Q: The target is a farnesoic acid O-methyl transferase domain-containing protein from Anopheles, possibly just one domain of it.

Its sequence is: MHRCSFRPFAKALLWLVLWLTIRPEQVASNGDFSYFYGVIAPTDTLCAKKVVGIGTKSPVQVDYSSKRPITAVSLDASNVAYQGFNALITRGGIGQLDITFSLNGPWVFPYYIELDYYCKAPDQH

The starting design, a 69-residue minibinder of three helices, is: SDEEMEEFMEFMDEEELEETIEFYVERIREKAAAGDDEADEEEIMMLMQMLAMFVMMYDEYKAYKARHQ

The predicted pose of the binder on its target:
């Protein structure tokens, strides 16, 4: 018997049907999932955006370093159908010049995660 | 239902499930890179749901195998 990766869809459907027969309570539902760290002051600016793309293996580290103190970070995922993610700060943090997140969730992320970083405004005077 | 799950878990092929997951990841990436067609957006959403289901199966399988040892 040959292994045919050309038609994984047919085998996948068989496994999915068998799975749902055994675990009928597993029904995917779409939703939003987010974390927010820190506080955005009126003068803060968005200093960076990063995206963890679909297919990224968990866990993933997301590093950011800024010349200005990081005041807040928003982590947002939409279309979360199975399982959300956990976020853990492993280096740096709010109020500091760098921050590292460890994002942990499904073995492979089946959704996008957008990270928005806010920093203190540059001194103009 | 526990006996059915154990038999199911022993029947699953980890490598084929990983290949299925990679197939859906590659398909999504291809559709996303091809453009911003509204028809492609709907297909991407469906592919994302399929991917999520297979990743769920993979995670449960790996947890079961770790526990079965």
């Amino acid at each position: 018997m040959h292994r045919c990766s050309f038609r994984p869809f047919a085998k996948a459907l068989l496994w999915l049907v068998l799975w749902l027969t055994i675990r009928p309570e597993q029904v995917a539902s779409n939703g939003d999932f987010s974390y927010f760290y820190g506080v955005i002051a009126p003068t803060d600016t968005l200093c960076a955006k990063k995206v963890v793309g679909i297919g990224t293996k968990s866990p993933v580290q997301v590093d950011y370093s800024s010349k200005r103190p990081i005041t807040a970070v928003s982590l947002d995922a939409s279309n979360v159908a199975y399982q959300g993610f956990n976020a853990l700060i492993t280096r740096g943090g709010i109020g500091q010049l760098d921050i590292t997140f460890s994002l942990n969730g499904p073995w492979v992320f089946p959704y996008y995660i957008e990270l928005d970083y806010y920093c203190k405004a540059p001194d103009q005077h | 239902s526990d006996e059915e799950m154990e038999e199911f878990m022993e029947f699953m092929d980890e490598e084929e499930l990983e290949e299925t997951i990679e197939f859906y990841v590659e398909r999504i990436r291809e559709k996303a890179a091809a453009g911003d067609d509204e028809a492609d957006e709907e297909e991407i959403m469906m592919l994302m749901q399929m991917l999520a289901m297979f990743v769920m199966m993979y995670d449960e399988y790996k947890a079961y195998k770790a526990r079965h040892q």

Where does it sit?

A: Across a target helix running from Pro8 to Ile22, and against target loops around Ile54, Tyr82 and Trp107. Every structure and binding outcome here is computed, not measured. Each mutant is compared with the baseline, the best design so far.

Q: Binder Met53, in helix 3, rests on target Leu16. Should I prioritize M53D?

A: Yes, predicted binding rises, and M53D enters the baseline. The aspartate still meets target Leu16 and adds a hydrogen bond to target Tyr82, which binder Asp59 gives up. A short acceptor here probably suits the tyrosine's hydroxyl.

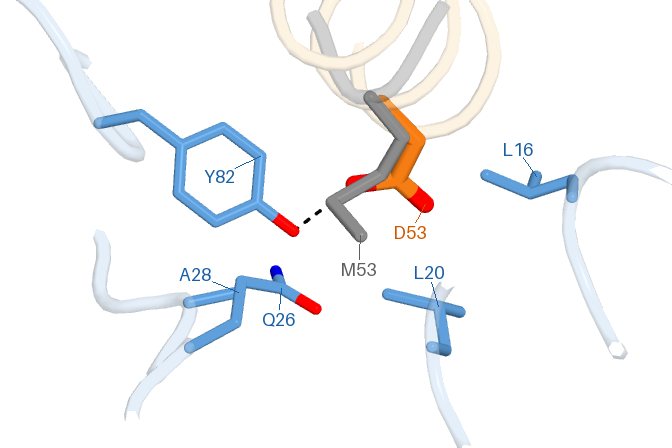
M53D near target Leu16 and Tyr82, with the old side chain gray, the new one orange and target residues blue. Dashes in these pictures mark polar contacts in a single prediction; some don't hold up in repeat predictions, and the text doesn't count them.

Q: Binder Met57 lies against target Trp15, Leu16 and Trp19. Does M57R affect binding?

A: It seems to: modelled binding weakens. The pose shifts, and the arginine keeps only Trp15 of those partners while nearing target Arg23. Lost hydrophobic contact and repulsion between like charges are the likely costs.

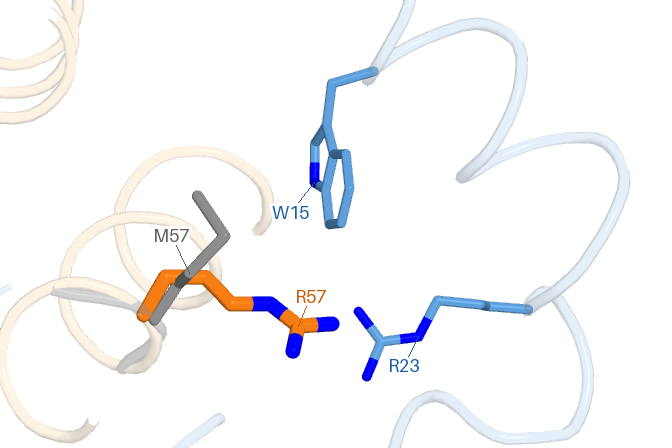
M57R with target Trp15 and Arg23, the old binder overlaid on the new pose.

Q: Binder Arg29 hydrogen-bonds to the backbone of target Ile54, and binder Asp53 to target Tyr82. Is R29A with D53Q bad news?

A: Yes, predicted binding suffers. The alanine has no lasting contact, and the glutamine bonds to target Trp19 instead of Tyr82. Losing either original hydrogen bond could explain it.

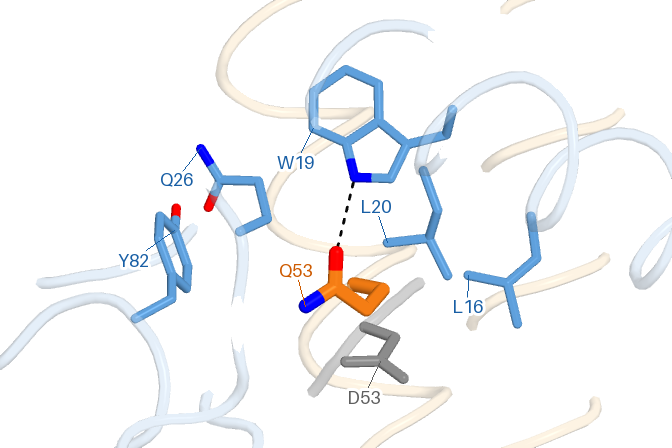
D53Q among target Leu16, Trp19 and Tyr82.

Q: Binder Ile21, in helix 2, leans on target Trp107. Does I21R make the binder less sticky?

A: Yes, far less in the prediction, which finds no reliable placement for the binder. A long, charged side chain is probably a poor substitute for a compact hydrophobic one against that ring.

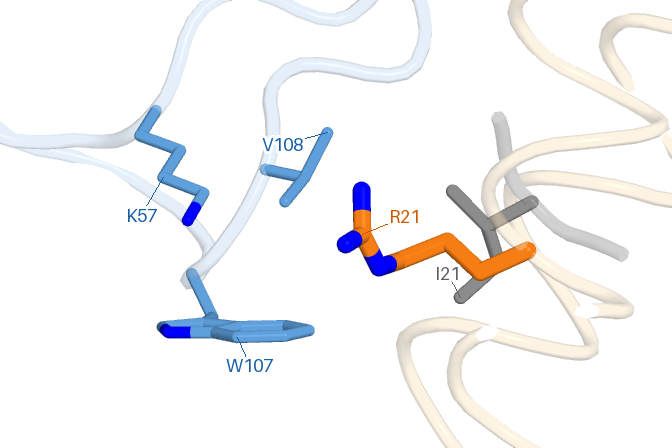
I21R with target Lys57, Trp107 and Val108.

Q: A turn along, binder Val25 sits against target Gly55. Should I prioritize V25E?

A: No, predicted binding falls sharply, and the binder's position becomes uncertain. Glycine lets a neighbor come close to the backbone, where a carboxylate would probably lack both room and water.

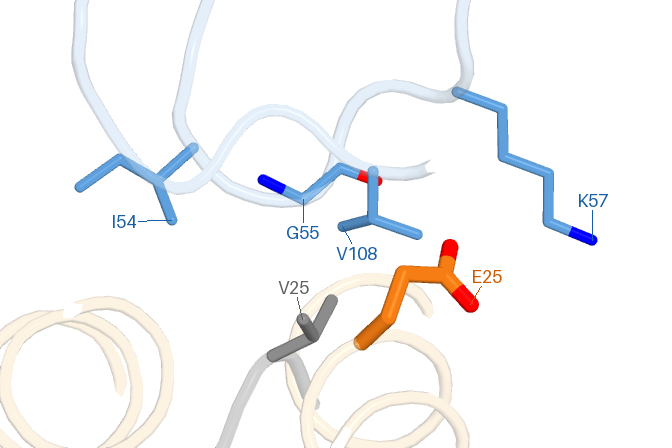
V25E with target Ile54, Gly55 and Lys57.

Q: Binder Ser1 grazes target Ile22, and binder Phe23 touches target Phe9. Does S1F with F23M affect binding?

A: It doesn't appear to in the model, so the baseline stays. The new phenylalanine finds no stable partner, while the methionine keeps target Phe9, apparently an adequate stand-in for the ring.

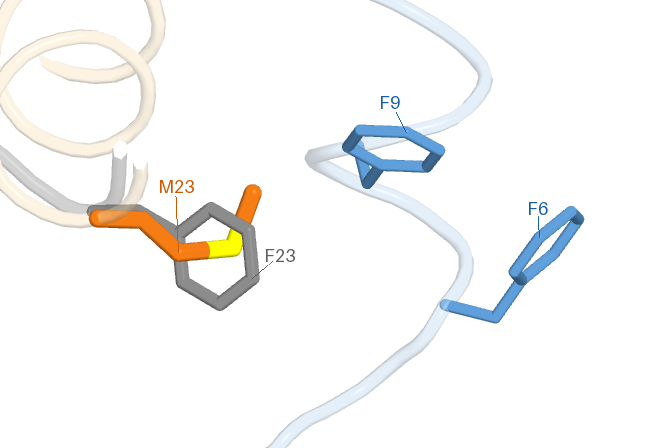
F23M beside target Phe6 and Phe9.

Q: Binder Glu4, in helix 1, contacts target Ile22. Is E4F bad news?

A: No, good news: predicted binding rises, and E4F joins the baseline. The phenylalanine makes no consistent contact here, so its own contacts don't explain the gain. Binder Met12 now meets target Trp15, and binder Glu16 meets target Pro8, suggesting an indirect effect.

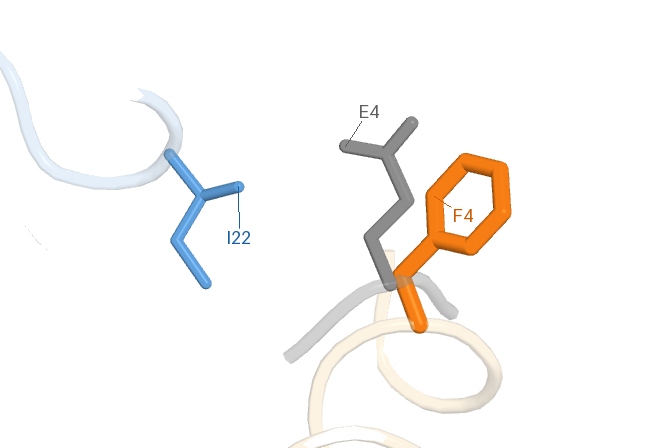
E4F near target Ile22.

Q: Binder Phe11 touches target Leu14 and Trp15, and binder Glu60 touches target Trp19. With F11L and E60F, is the binder less sticky?

A: Yes, it is predicted to be much less so. The leucine loses contact, while the new ring lies on target Trp19 and Pro24. Binder Asp13 and Glu16 both leave target Trp15, so the fit along the target helix may be disturbed, by either edit or both.

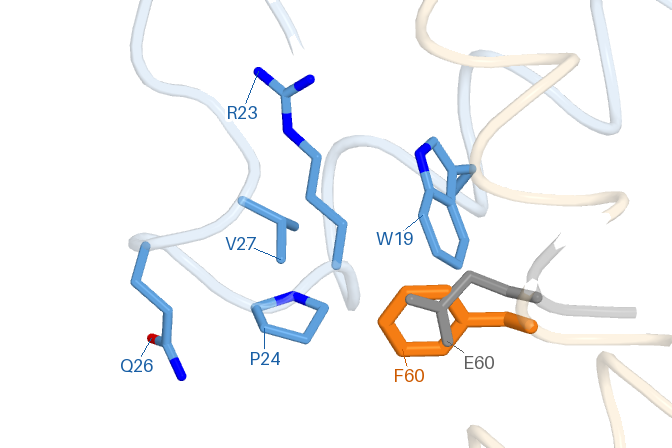
E60F with target Trp19, Arg23 and Pro24.

Q: Binder Phe8 covers target Trp15, Leu18, Trp19 and Ile22, while binder Met56 reaches target Trp19, Gln26 and Tyr82. Should I prioritize F8L with M56A?

A: Yes, computed binding rises, and both are carried forward. The leucine gives up only target Ile22, and the alanine only Gln26. Binder Glu60 gains a hydrogen bond to target Trp19. Smaller side chains may let the helices settle around that tryptophan, though neither edit can be credited alone.

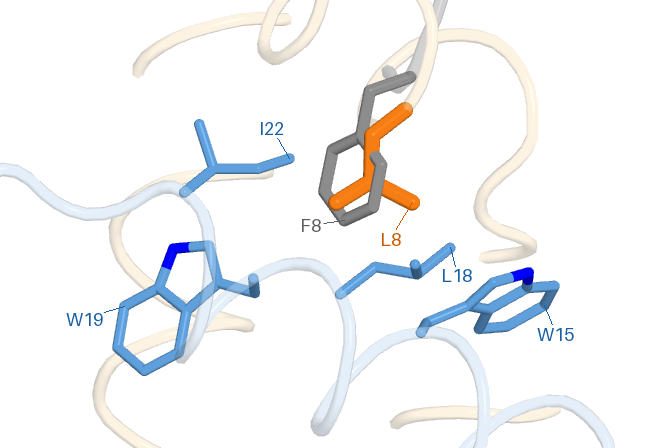
F8L with target Trp15, Leu18, Trp19 and Ile22.

Q: Binder Asp13, in the loop after helix 1, touches target Trp15. Does D13S affect binding?

A: Not appreciably in the prediction, and the baseline stands. The serine loses that contact, and helix 1 rearranges its own, with binder Phe4 reaching target Trp15, Leu18 and Trp19. The aspartate looks dispensable.

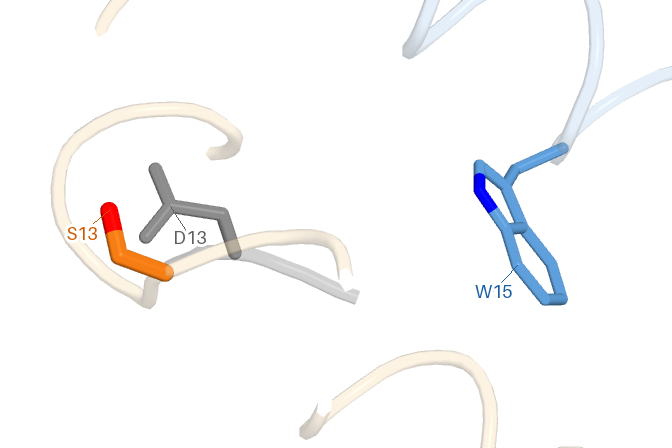
D13S beside target Trp15.

Q: Binder Val55, in helix 3, rests on target Pro106. Is V55F bad news?

A: Yes, modelled binding suffers badly. The ring adds target Tyr82, Trp107 and Val108, but binder Leu8 comes off target Leu18 and Trp19. The extra bulk probably wedges the partners out of their fit, so touching more residues need not help.

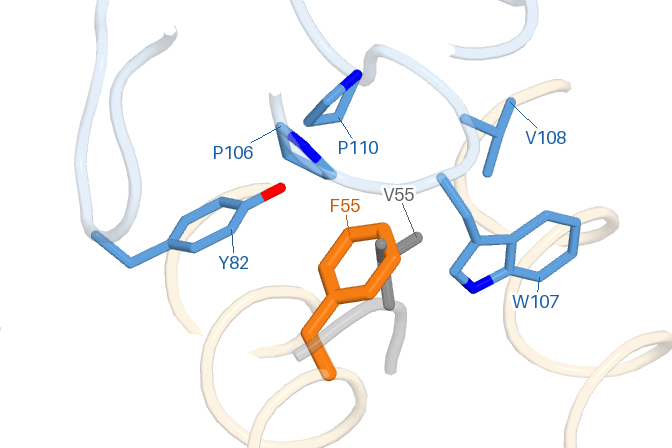
V55F among target Tyr82, Pro106, Trp107 and Val108.

Q: Binder Met12 touches target Trp15, and binder Ala56 meets target Trp19 and Tyr82. Do M12F and A56G make the binder less sticky?

A: Yes, by the prediction. The phenylalanine keeps target Trp15, but the glycine hardly reaches either ring. Removing the methyl may leave a gap and loosen helix 3, although M12F could contribute too.

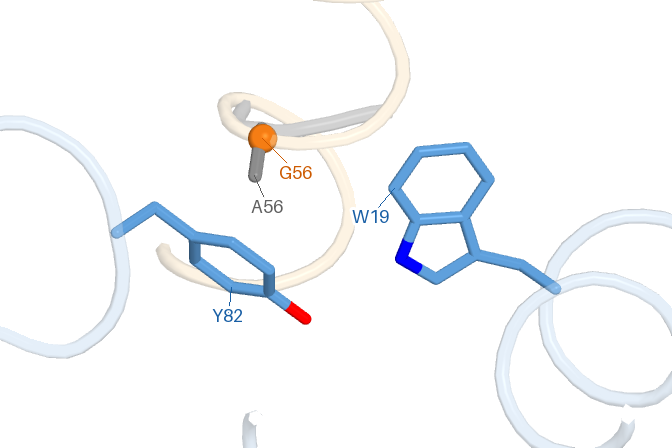
A56G with target Trp19 and Tyr82.

Q: Consider binder Met12 again, on target Trp15, along with binder Phe54, which covers target Ala12, Leu13 and Leu16. Should I prioritize M12Q with F54D?

A: No, predicted binding falls. The glutamine stays on target Trp15, though neighboring binder residues lose it, and the aspartate only skims target Leu16. Putting a charge on that hydrophobic patch is the likelier cause, but the pair leaves it unproven.

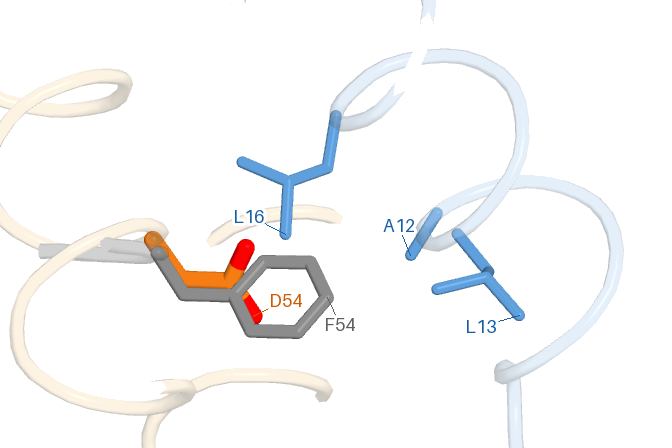
F54D with target Ala12, Leu13 and Leu16.

Q: Binder Ile28 lies against target Ile54, and binder Met50 brushes target Leu13 and Leu16. Does I28Q with M50I affect binding?

A: It seems to: computed binding weakens greatly. The glutamine lets go of target Ile54, and the new isoleucine meets target Leu20. Losing a hydrophobic contact on the loop may matter, as may the branched side chain at position 50.

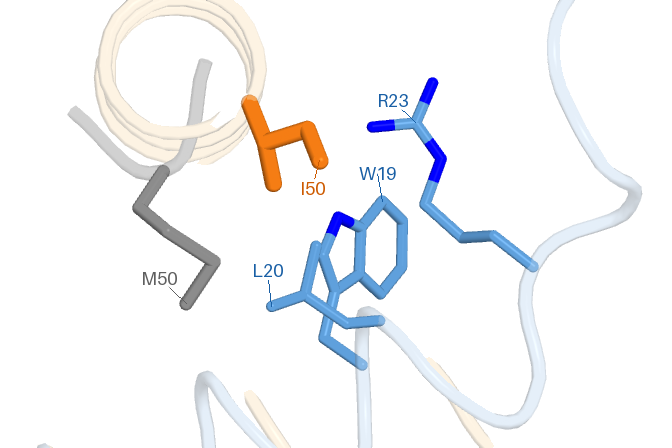
M50I with target Trp19, Leu20 and Arg23, the old binder overlaid on the new pose.

Q: Binder Phe11 now only grazes target Trp15, while binder Met57 lies on target Trp15, Leu16 and Trp19. Is F11E with M57L bad news?

A: No, the prediction is neutral, so neither is kept. The glutamate remains marginal, and the leucine holds all the methionine's partners. Set beside M57R, this suggests that position 57 needs hydrophobic character more than methionine itself.

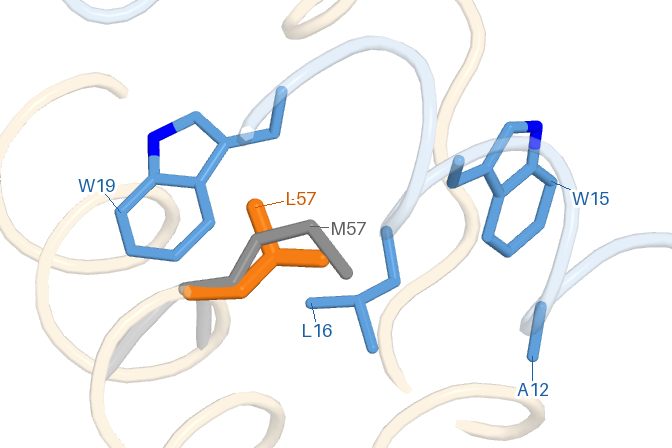
M57L with target Trp15, Leu16 and Trp19.

Q: Binder Met5 touches target Trp19 and Ile22. Does M5L make the binder less sticky?

A: No, it is predicted to be about equally sticky, and the baseline is unchanged. The leucine keeps only target Ile22. Other binder residues also cover target Trp19, which may make the loss affordable.

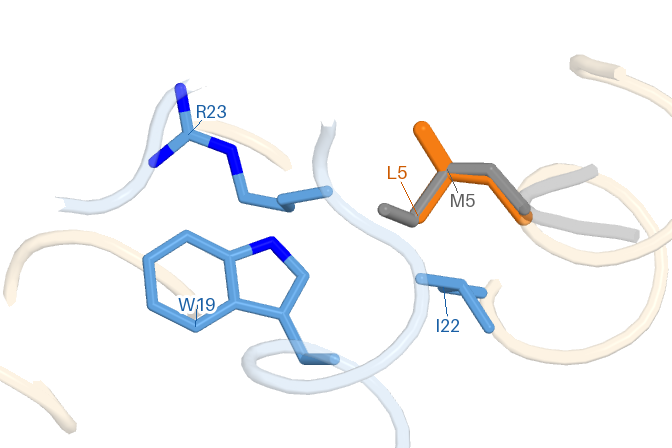
M5L with target Trp19, Ile22 and Arg23.

Q: Binder Glu18 and Ile21 both lean on target Trp107. Should I prioritize E18Q with I21H?

A: No, predicted binding drops steeply, with no dependable bound arrangement. The echo of I21R suggests that position 21 dislikes polar replacements, though E18Q may share responsibility.

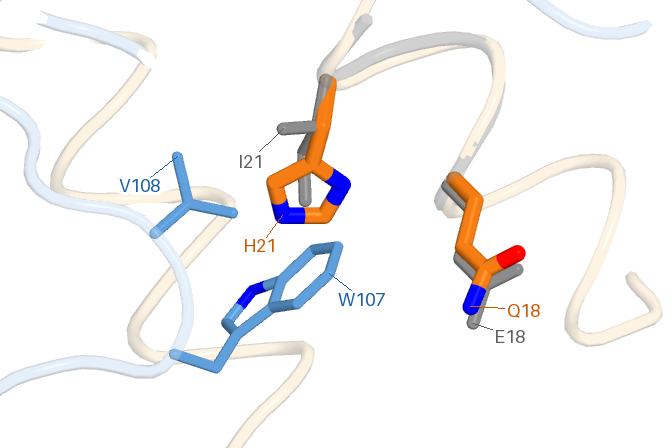
I21H and E18Q with target Trp107 and Val108.

Q: Binder Glu18 touches target Trp107, while binder Glu60 hydrogen-bonds to target Trp19 and forms a salt bridge with target Arg23. Does E18M with E60Q affect binding?

A: It seems to: modelled binding weakens. The methionine keeps target Trp107, and the glutamine still touches target Trp19 but loses both polar links. That points to the charge at position 60, consistent with the E60F mutant, though both involve a second edit.

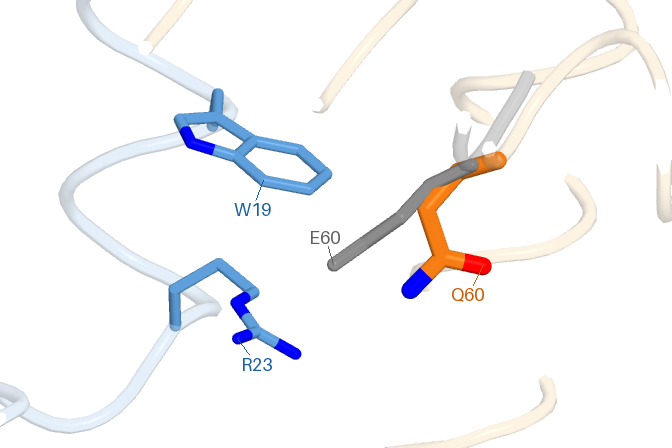
E60Q with target Trp19 and Arg23.

Q: Binder Met9 makes only glancing contact with target Trp19. Is M9L bad news?

A: No, predicted binding is about the same, so it isn't adopted. The leucine has no persistent contact, and there was probably little to lose.

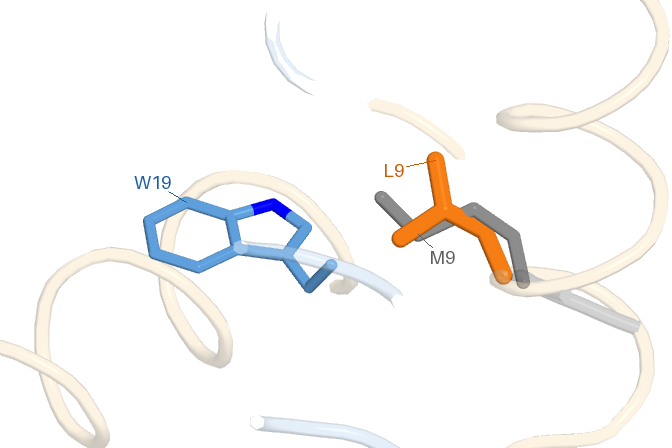
M9L near target Trp19.

Q: Which design comes out best overall?

A: The one carrying E4F, F8L, M53D and M56A. It is predicted to bind far better than the start, with a confidently modelled interface.

Its sequence is: SDEFMEELMEFMDEEELEETIEFYVERIREKAAAGDDEADEEEIMMLMQMLADFVAMYDEYKAYKARHQ

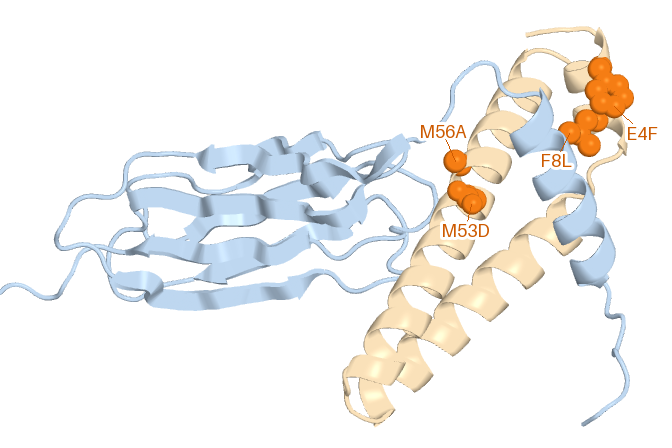
The final complex, with the target pale blue, the binder pale orange and side chains that differ from the start as orange spheres.

Q: What does this target want from a binder?

A: Along the target helix, the predictions favor hydrophobic cover for Trp15, Leu16 and Trp19, supplied by binder Leu8, Phe54 and methionine or leucine at 57. Against the target loops, they favor compact hydrophobic side chains: binder Ile21 on Trp107, Val25 on Gly55, Val55 on Pro106 and probably Ile28 on Ile54.

They also favor well-placed acids, with binder Asp53 bonding to target Tyr82 and, less certainly, binder Glu60 engaging target Trp19 and Arg23. Alanine seems to suit binder position 56, and phenylalanine helps at 4, where it touches target Ile22 in the final model. Binder positions 5, 9 and 13 tolerate the modest edits tried.

The predictions argue against charge at binder positions 21, 25 and 57, and against bulk at 55. On the weaker evidence of paired edits, they also disfavor polar side chains at 28 and 54, glycine at 56, and removing the acid at 60.